Scientist: How does a small protein grip a surface that mixes oily side chains with charged ones and exposed backbone? That is the problem at this site on profilin from Streptomyces virginiae.

The target: MDRAAAELRRALAASSCVAQAEILRTDGTARCSTGRFLTTVQEGRRLVRVFDEPADALAHGILVGGRTYAVAEANGHVVHGSHADTGVVAVKCPPFVIVGLYTEGQRPADVVLALDRLAALITSHLQPPGGE

The starting binder, 75 residues long: SFEERIKALVEAIRSENPIFFLMPLHDFVSEGELSPEEREKLFEAAEKTIKERFEPVNPELAEFLIEFTRKIVFN

Modelled complex:
């Protein structure tokens, strides 16, 4: 078996820890989503602001798709809200915020790791070739 | 082999959660010393598959994926 092909399949299995992903702009609008949009514009705006006001999210939760997720972790980089066996993780990735939805059977720590890796990848390729 | 990598990439783009194929794509490009011709073939295969899979039903995702595939493949 080709090791590169096997590594690709293994990486895809690891990234399957997220049921859906959405890329938000800093104004709260969605750049894209792997499915139907997870957030309304207003929900996206509030979610983007969590990184500036994490204490509010810890106290009141976050609203995504009309559902309130209780927040156990929120800081200037990551927020994690949960509702039963489902949850939402958002990671700051200027000029974006990456949002991942997970469902039953998926592990929140794996979601955070996958989104952090994606954020790092996106950040490393935002600069023009040969420049900055 | 390069052809097996292309097949695996195409399979990845057609899978669930396609935005995450960018990570193994990055690994392929970073791990191998791809010739300019191989980079062109890699990008062409990825772009064609992304367009076939997503352009009709999710054009914003297709655009984002193509943009970052280009950035990863050609730096």
């Amino acid at each position: 078996m080709d090791r590169a092909a096997a590594e690709l399949r293994r990486a895809l299995a690891a990234s399957s820890c997220v049921a859906q992903a959405e890329i938000l702009r800093t104004d709260g609008t969605a750049r894209c989503s792997t499915g139907r949009f997870l957030t309304t514009v207003q929900e996206g705006r509030r979610l983007v602001r969590v990184f500036d006001e994490p204490a509010d999210a810890l106290a009141h939760g976050i609203l995504v798709g009309g559902r309130t997720y209780a927040v156990a972790e929120a800081n200037g980089h990551v927020v994690h809200g949960s509702h039963a066996d489902t949850g939402v993780v958002a990671v700051k990735c200027p000029p974006f915020v990456i949002v991942g939805l997970y469902t039953e059977g998926q592990r929140p720590a794996d979601v955070v790791l996958a989104l952090d890796r994606l954020a790092a990848l996106i950040t490393s390729h935002l600069q023009p070739p040969g420049g900055e | 082999s390069f052809e097996e990598r292309i097949k695996a990439l195409v399979e990845a783009i057609r899978s669930e959660n396609p935005i995450f194929f960018l990570m193994p794509l990055h690994d392929f490009v970073s791990e191998g010393e791809l010739s300019p011709e191989e980079r062109e073939k890699l990008f062409e295969a990825a772009e064609k598959t992304i367009k076939e899979r997503f352009e009709p039903v999710n054009p914003e995702l297709a655009e984002f994926l193509i943009e970052f595939t280009r950035k990863i493949v050609f730096n």

Colleague: It has to cover profilin's helical leucines and neighbouring strands without burying polar groups unpartnered. All structures and outcomes here are computational estimates, not measurements.

Scientist: Substitutions are in the binder, and the partners we name are profilin's. Take p.Glu4Ser + p.Phe28Tyr + p.Asn58Asp. Glu4 lies near like-charged Asp2, Phe28 has no steady partner, and Asn58 hydrogen-bonds to Ser33's backbone. Should I expect binding to stay intact or change?

Colleague: Change, much for the worse, with no reliable complex predicted. Aspartate may put unpartnered charge beside profilin's backbone, though the other substitutions could contribute. The starting design stays.

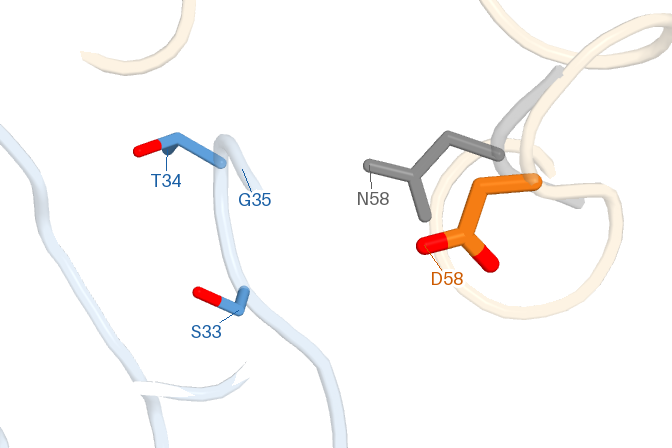
p.Asn58Asp overlaid on the earlier pose near profilin's Ser33 and Thr34, with the old side chain gray, the new orange and target residues blue. Dashes in these pictures mark polar contacts in a single prediction; the text goes by what most predictions agree on, which may be fewer bonds.

Scientist: Binder Ile19 rests against Ile23, Thr34 and Leu118; Glu60's backbone bonds to Arg31; Phe68 meets Ile122, His125 and Leu126. Does binding survive p.Ile19Leu + p.Glu60Asn + p.Phe68Met?

Colleague: Yes, and it is predicted to improve, making this the best design so far. Leu19 and Asn60 keep those contacts, while Met68 loses profilin's His125. Flexible methionine may fit the helix more comfortably, but the credit cannot be divided.

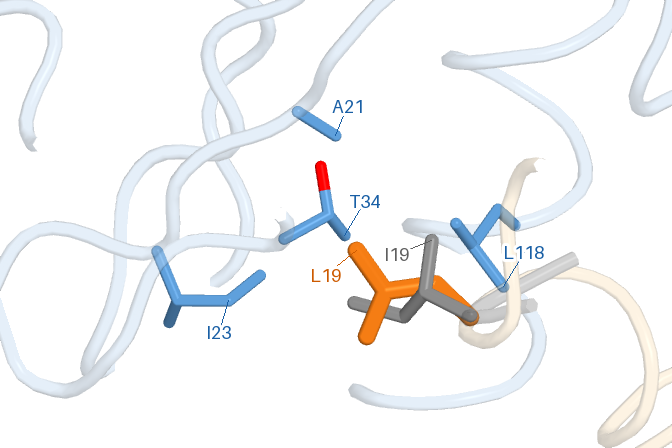
p.Ile19Leu beside profilin's Ile23, Thr34 and Leu118.

Scientist: Binder Ala12 grazes Leu8 and Ala11, and Leu61 covers Cys32 and Thr34. Is p.Ala12Ser + p.Leu61Arg beneficial, detrimental or neutral?

Colleague: Strongly detrimental in the prediction, which finds no dependable docking. Arginine plausibly forces charge into a snug contact suited to leucine.

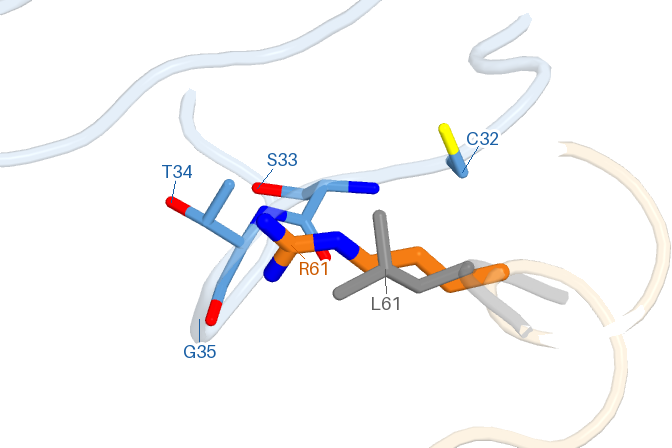
p.Leu61Arg overlaid on the earlier pose near profilin's Cys32 and Thr34.

Scientist: Binder Met68 touches Ile122 and Leu126; Lys71 touches His125 and Leu126. Would p.Met68Phe + p.Lys71Pro impair recognition?

Colleague: Yes, predicted recognition suffers. Phe68 regains profilin's His125, but Pro71 loses Leu126. Proline also lacks the backbone hydrogen that a helix needs, so it may distort the binder's fourth helix.

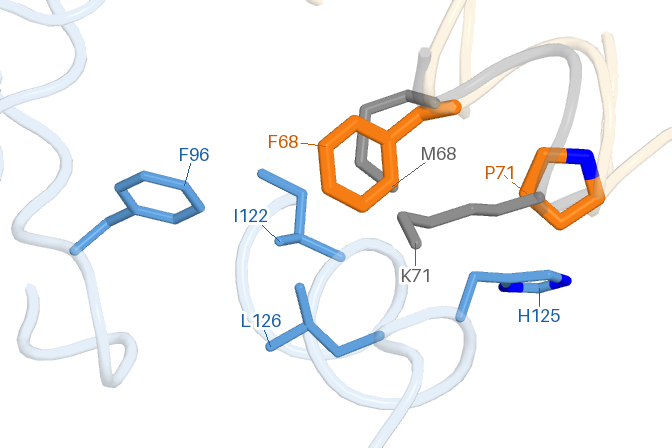
p.Met68Phe + p.Lys71Pro near profilin's Ile122, His125 and Leu126.

Scientist: Binder Arg5 pairs with Glu7 near like-charged Arg3, Pro24 sits on Ala11, and Lys71 still meets His125 and Leu126. Is binding lower or higher after p.Arg5His + p.Pro24His + p.Lys71Ile?

Colleague: Lower, as modelled. His5 has no steady partner, His24 meets profilin's Leu8 instead, and Ile71 keeps only His125. Binder Leu22 also leaves Leu118 and Ile122, suggesting that the larger His24 disturbs the second helix's seating.

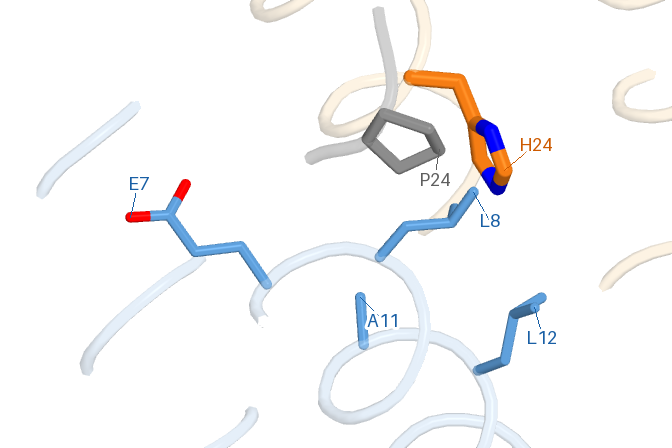
p.Pro24His near profilin's Leu8 and Ala11.

Scientist: Consider p.Ala12Glu + p.Gly32Ala + p.Met68Phe. Binder Ala12 brushes Leu8 and Ala11, Gly32 has no steady partner, and Met68 lies on Ile122 and Leu126. Should binding hold or change?

Colleague: The prediction changes for the worse. Glu12 reaches profilin's Leu12, Ala32 gains nothing, and Phe68 adds His125, so extra contact is no guarantee. Both mutants restoring phenylalanine fare worse, hinting that methionine suits this spot, though neither isolates it.

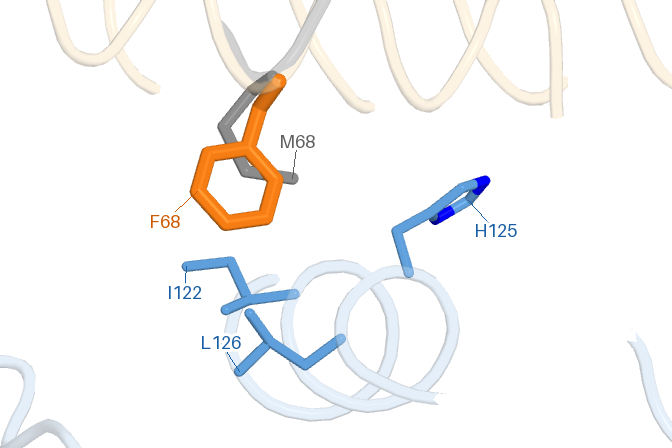
p.Met68Phe against profilin's Ile122, His125 and Leu126.

Scientist: Binder Glu11 touches Leu8, Asn17 touches Ser15 and bonds to Val18's backbone, and Leu19 nestles among Ile23, Thr34 and Leu118. Does binding withstand p.Glu11Met + p.Asn17Thr + p.Leu19Ser?

Colleague: No, predicted binding falls sharply, and the binder's placement becomes uncertain. Small, polar serine probably leaves the oily hollow around Leu19 unfilled; threonine might also miss the backbone bond.

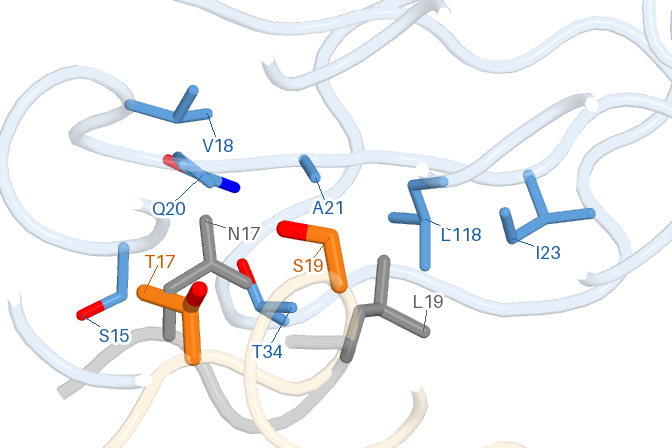
p.Asn17Thr + p.Leu19Ser overlaid on the earlier pose near profilin's Val18, Ile23 and Leu118.

Scientist: Binder Phe20 spans Ala14, Ser15, Val18, Ala114 and Leu118. His26 touches Leu121 and bonds to His125, while Phe28 skims Glu7. Which label fits p.Phe20Thr + p.His26Asn + p.Phe28Ser?

Colleague: Detrimental, by the prediction. Asn26 preserves both interactions and Ser28 loses only a marginal one, but Thr20 retains just profilin's Ser15. The vacated hydrophobic pocket is the likeliest cause.

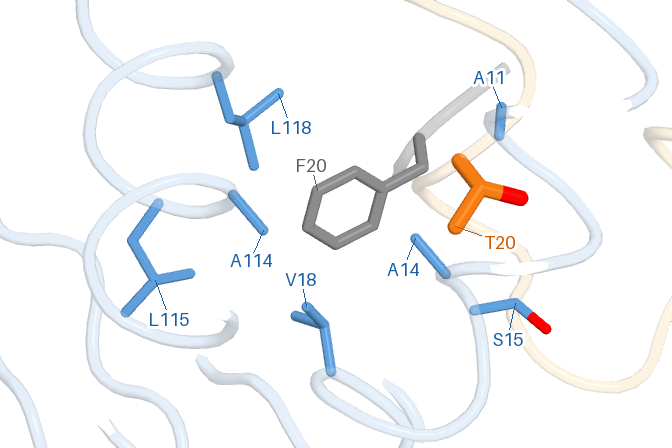
p.Phe20Thr among profilin's Ser15, Val18, Ala114 and Leu118.

Scientist: Binder Pro18 rests on Thr34, Glu67 forms a salt bridge with Arg31, and Met68 covers Ile122 and Leu126. Is it true that p.Pro18Lys + p.Glu67Asn + p.Met68Ile would harm recognition?

Colleague: True, and severely in the model, which yields no trustworthy complex. Lysine may loosen the binder's loop, asparagine cannot form a salt bridge, and branched isoleucine may fit poorly. Any could matter.

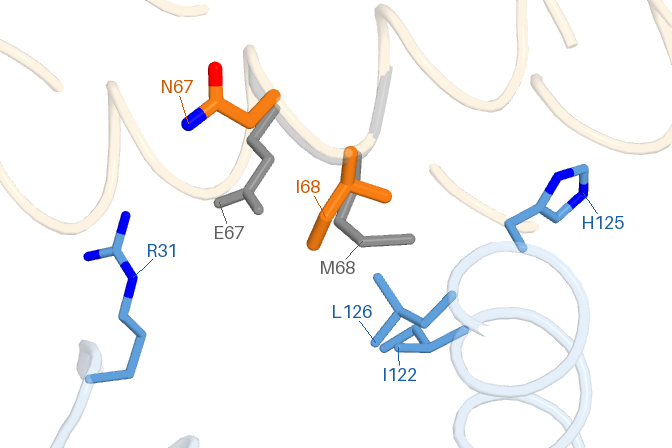
p.Met68Ile + p.Glu67Asn overlaid on the earlier pose near profilin's Arg31, Ile122 and Leu126.

Scientist: Binder Ser15 lightly touches profilin's Leu12 and Ser15, Leu22 meets Leu118 and Ile122, and Glu63 pairs with Arg31. Does p.Ser15Thr + p.Leu22Trp + p.Glu63Pro lower or raise binding?

Colleague: Predicted binding is far lower, with no credible arrangement. Tryptophan may crowd profilin's helix, while proline removes an acid and probably strains the binder's own helix.

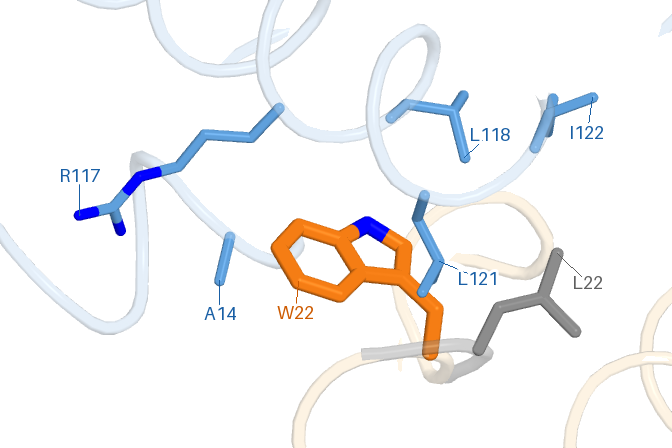
p.Leu22Trp near profilin's Leu118, Leu121 and Ile122.

Scientist: Binder Phe20 still fills its pocket by Val18, Ala114 and Leu118, and Asn60's backbone bonds to Arg31. Should I expect p.Phe20Met + p.Asn60Tyr to alter binding?

Colleague: Yes, for the worse, as computed. Tyr60 keeps the bond and adds profilin's Cys32, but Met20 touches only Ser15, and binder Leu19 loses Leu118. Being hydrophobic seems insufficient here; the ring's shape probably matters.

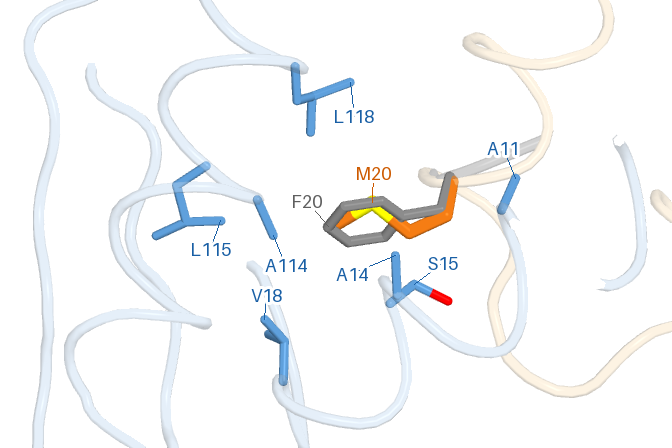
p.Phe20Met among profilin's Ser15, Val18, Ala114 and Leu118.

Scientist: Binder Asn17 touches Ser15 and bonds to Val18's backbone, Glu31 sits near Glu7, and Asn58 began bonded to Ser33's backbone. Does binding survive p.Asn17Lys + p.Glu31Met + p.Asn58Thr?

Colleague: Yes, predicted binding improves, and this becomes the best design so far. Lys17 keeps the Val18 bond and shifts to profilin's Ser16, while binder Met23 gains Ala11 and Leu12. Met31 has no steady partner, but removing the acid may relieve repulsion. Thr58 only brushes Ser33 and Thr34, so asparagine's bond looks dispensable.

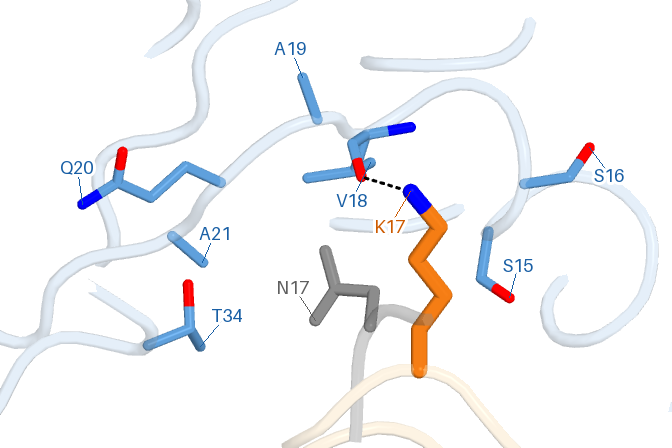
p.Asn17Lys near profilin's Ser15, Ser16 and Val18.

Scientist: In that design, Asp27 grazes Ala5 and Arg9, and Ile72 touches His125. Is p.Asp27Asn + p.Ile72Phe beneficial, detrimental or neutral?

Colleague: Beneficial in the prediction, so both carry forward. Asn27 merely skims profilin's Leu8, whereas Phe72 reaches Leu121, Ile122 and His125, although binder Met68 gives up Ile122. The broad ring covering that helix is the likelier explanation.

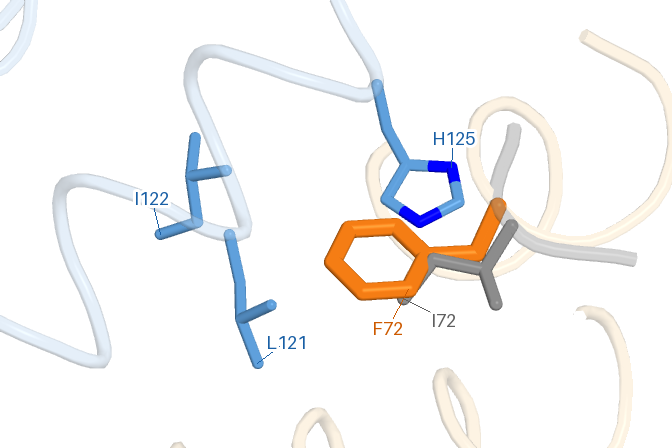
p.Ile72Phe against profilin's Leu121, Ile122 and His125.

Scientist: Binder Phe20 now contacts Ser15, Val18, Ala114 and Leu118; Leu22 contacts Leu118 and Ile122; Lys71 contacts Leu126. Would p.Phe20Leu + p.Leu22Tyr + p.Lys71Arg impair recognition?

Colleague: Yes, greatly, in a prediction with no convincing binding mode. Leucine may underfill the pocket while tyrosine, like tryptophan before it, crowds position 22.

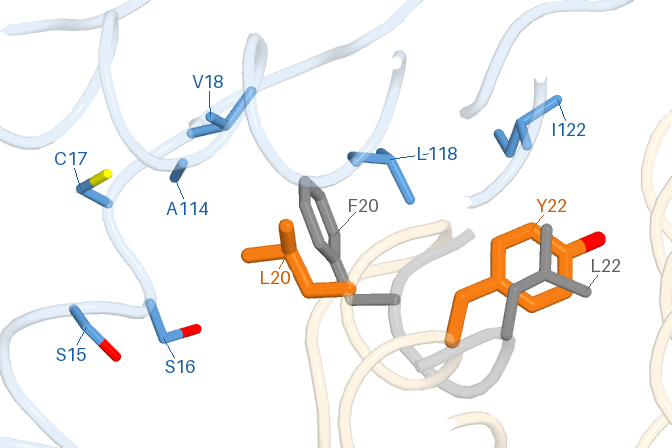
p.Phe20Leu + p.Leu22Tyr near profilin's Val18, Ala114, Leu118 and Ile122.

Scientist: Binder Pro18 sits on Thr34, and Glu63 pairs with Arg31. Is binding lower or higher after p.Pro18Arg + p.Glu63Arg?

Colleague: Much lower, as predicted, and the docking is unreliable. Arg63 would face profilin's Arg31 with like charge, and losing proline may again loosen the loop.

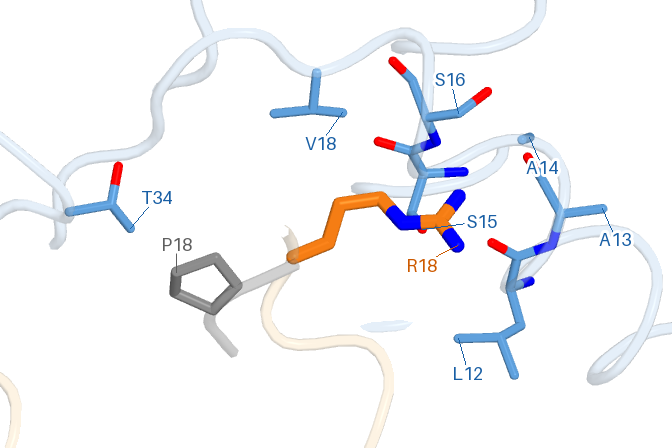
p.Pro18Arg overlaid on the earlier pose near profilin's Ser15, Val18 and Thr34.

Scientist: Binder Phe20 occupies the Val18 pocket, Glu63 pairs with Arg31, and Phe72 covers Leu121, Ile122 and His125. Should p.Phe20Trp + p.Glu63Arg + p.Phe72Ser leave binding intact or change it?

Colleague: Change it, far for the worse; no secure complex is predicted. Tryptophan may be too large, arginine reverses a helpful charge, and serine uncovers an oily patch. Their effects cannot be separated.

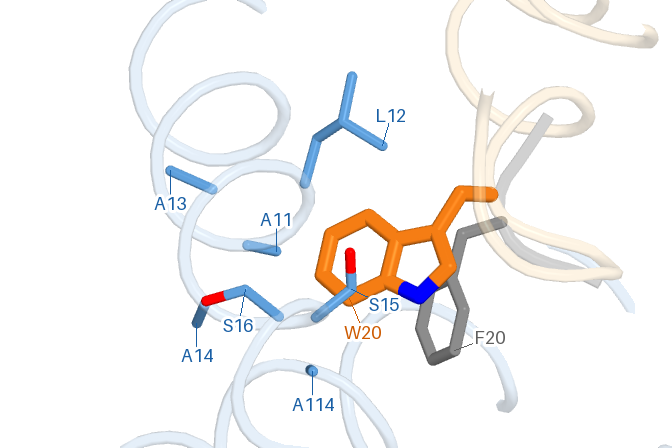
p.Phe20Trp overlaid on the earlier pose near profilin's Ala11, Ser15 and Ala114.

Scientist: Which design is best overall?

Colleague: The one combining p.Asn17Lys + p.Ile19Leu + p.Asp27Asn + p.Glu31Met + p.Asn58Thr + p.Glu60Asn + p.Phe68Met + p.Ile72Phe. It is predicted to bind far better than the start, with a confidently modelled interface.

Its sequence: SFEERIKALVEAIRSEKPLFFLMPLHNFVSMGELSPEEREKLFEAAEKTIKERFEPVTPNLAEFLIEMTRKFVFN

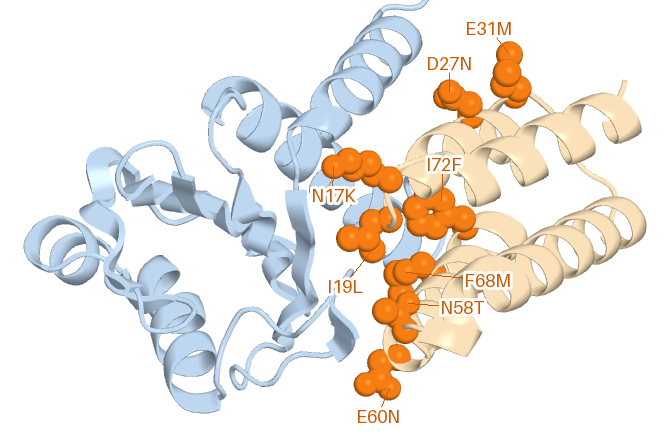
The final complex, with profilin pale blue, the binder pale orange and side chains differing from the start as orange spheres.

Scientist: What does this target want from a binder?

Colleague: The predictions favor hydrophobic side chains of fitting shape. On the binder, that means Phe20 in the pocket by profilin's Val18, Ala114 and Leu118, supported by Leu19, Leu22 and Met23, with Met68 and Phe72 along the helix from Leu121 to Leu126. Pro18, Leu61 and Phe64 cover profilin's strands and adjoining loop.

They also favor acids at binder positions 63 and 67 facing Arg31, and hydrogen bonds from position 17 to Val18's backbone, 26 to His125, and the backbone of 60 to Arg31.

Since substitutions came in groups, the warnings are inferences: avoid replacing Phe20 or Pro18, large rings at 22, small polar residues at 19 or 72, positive charge at 61 or 63, and prolines in the binder's fourth helix.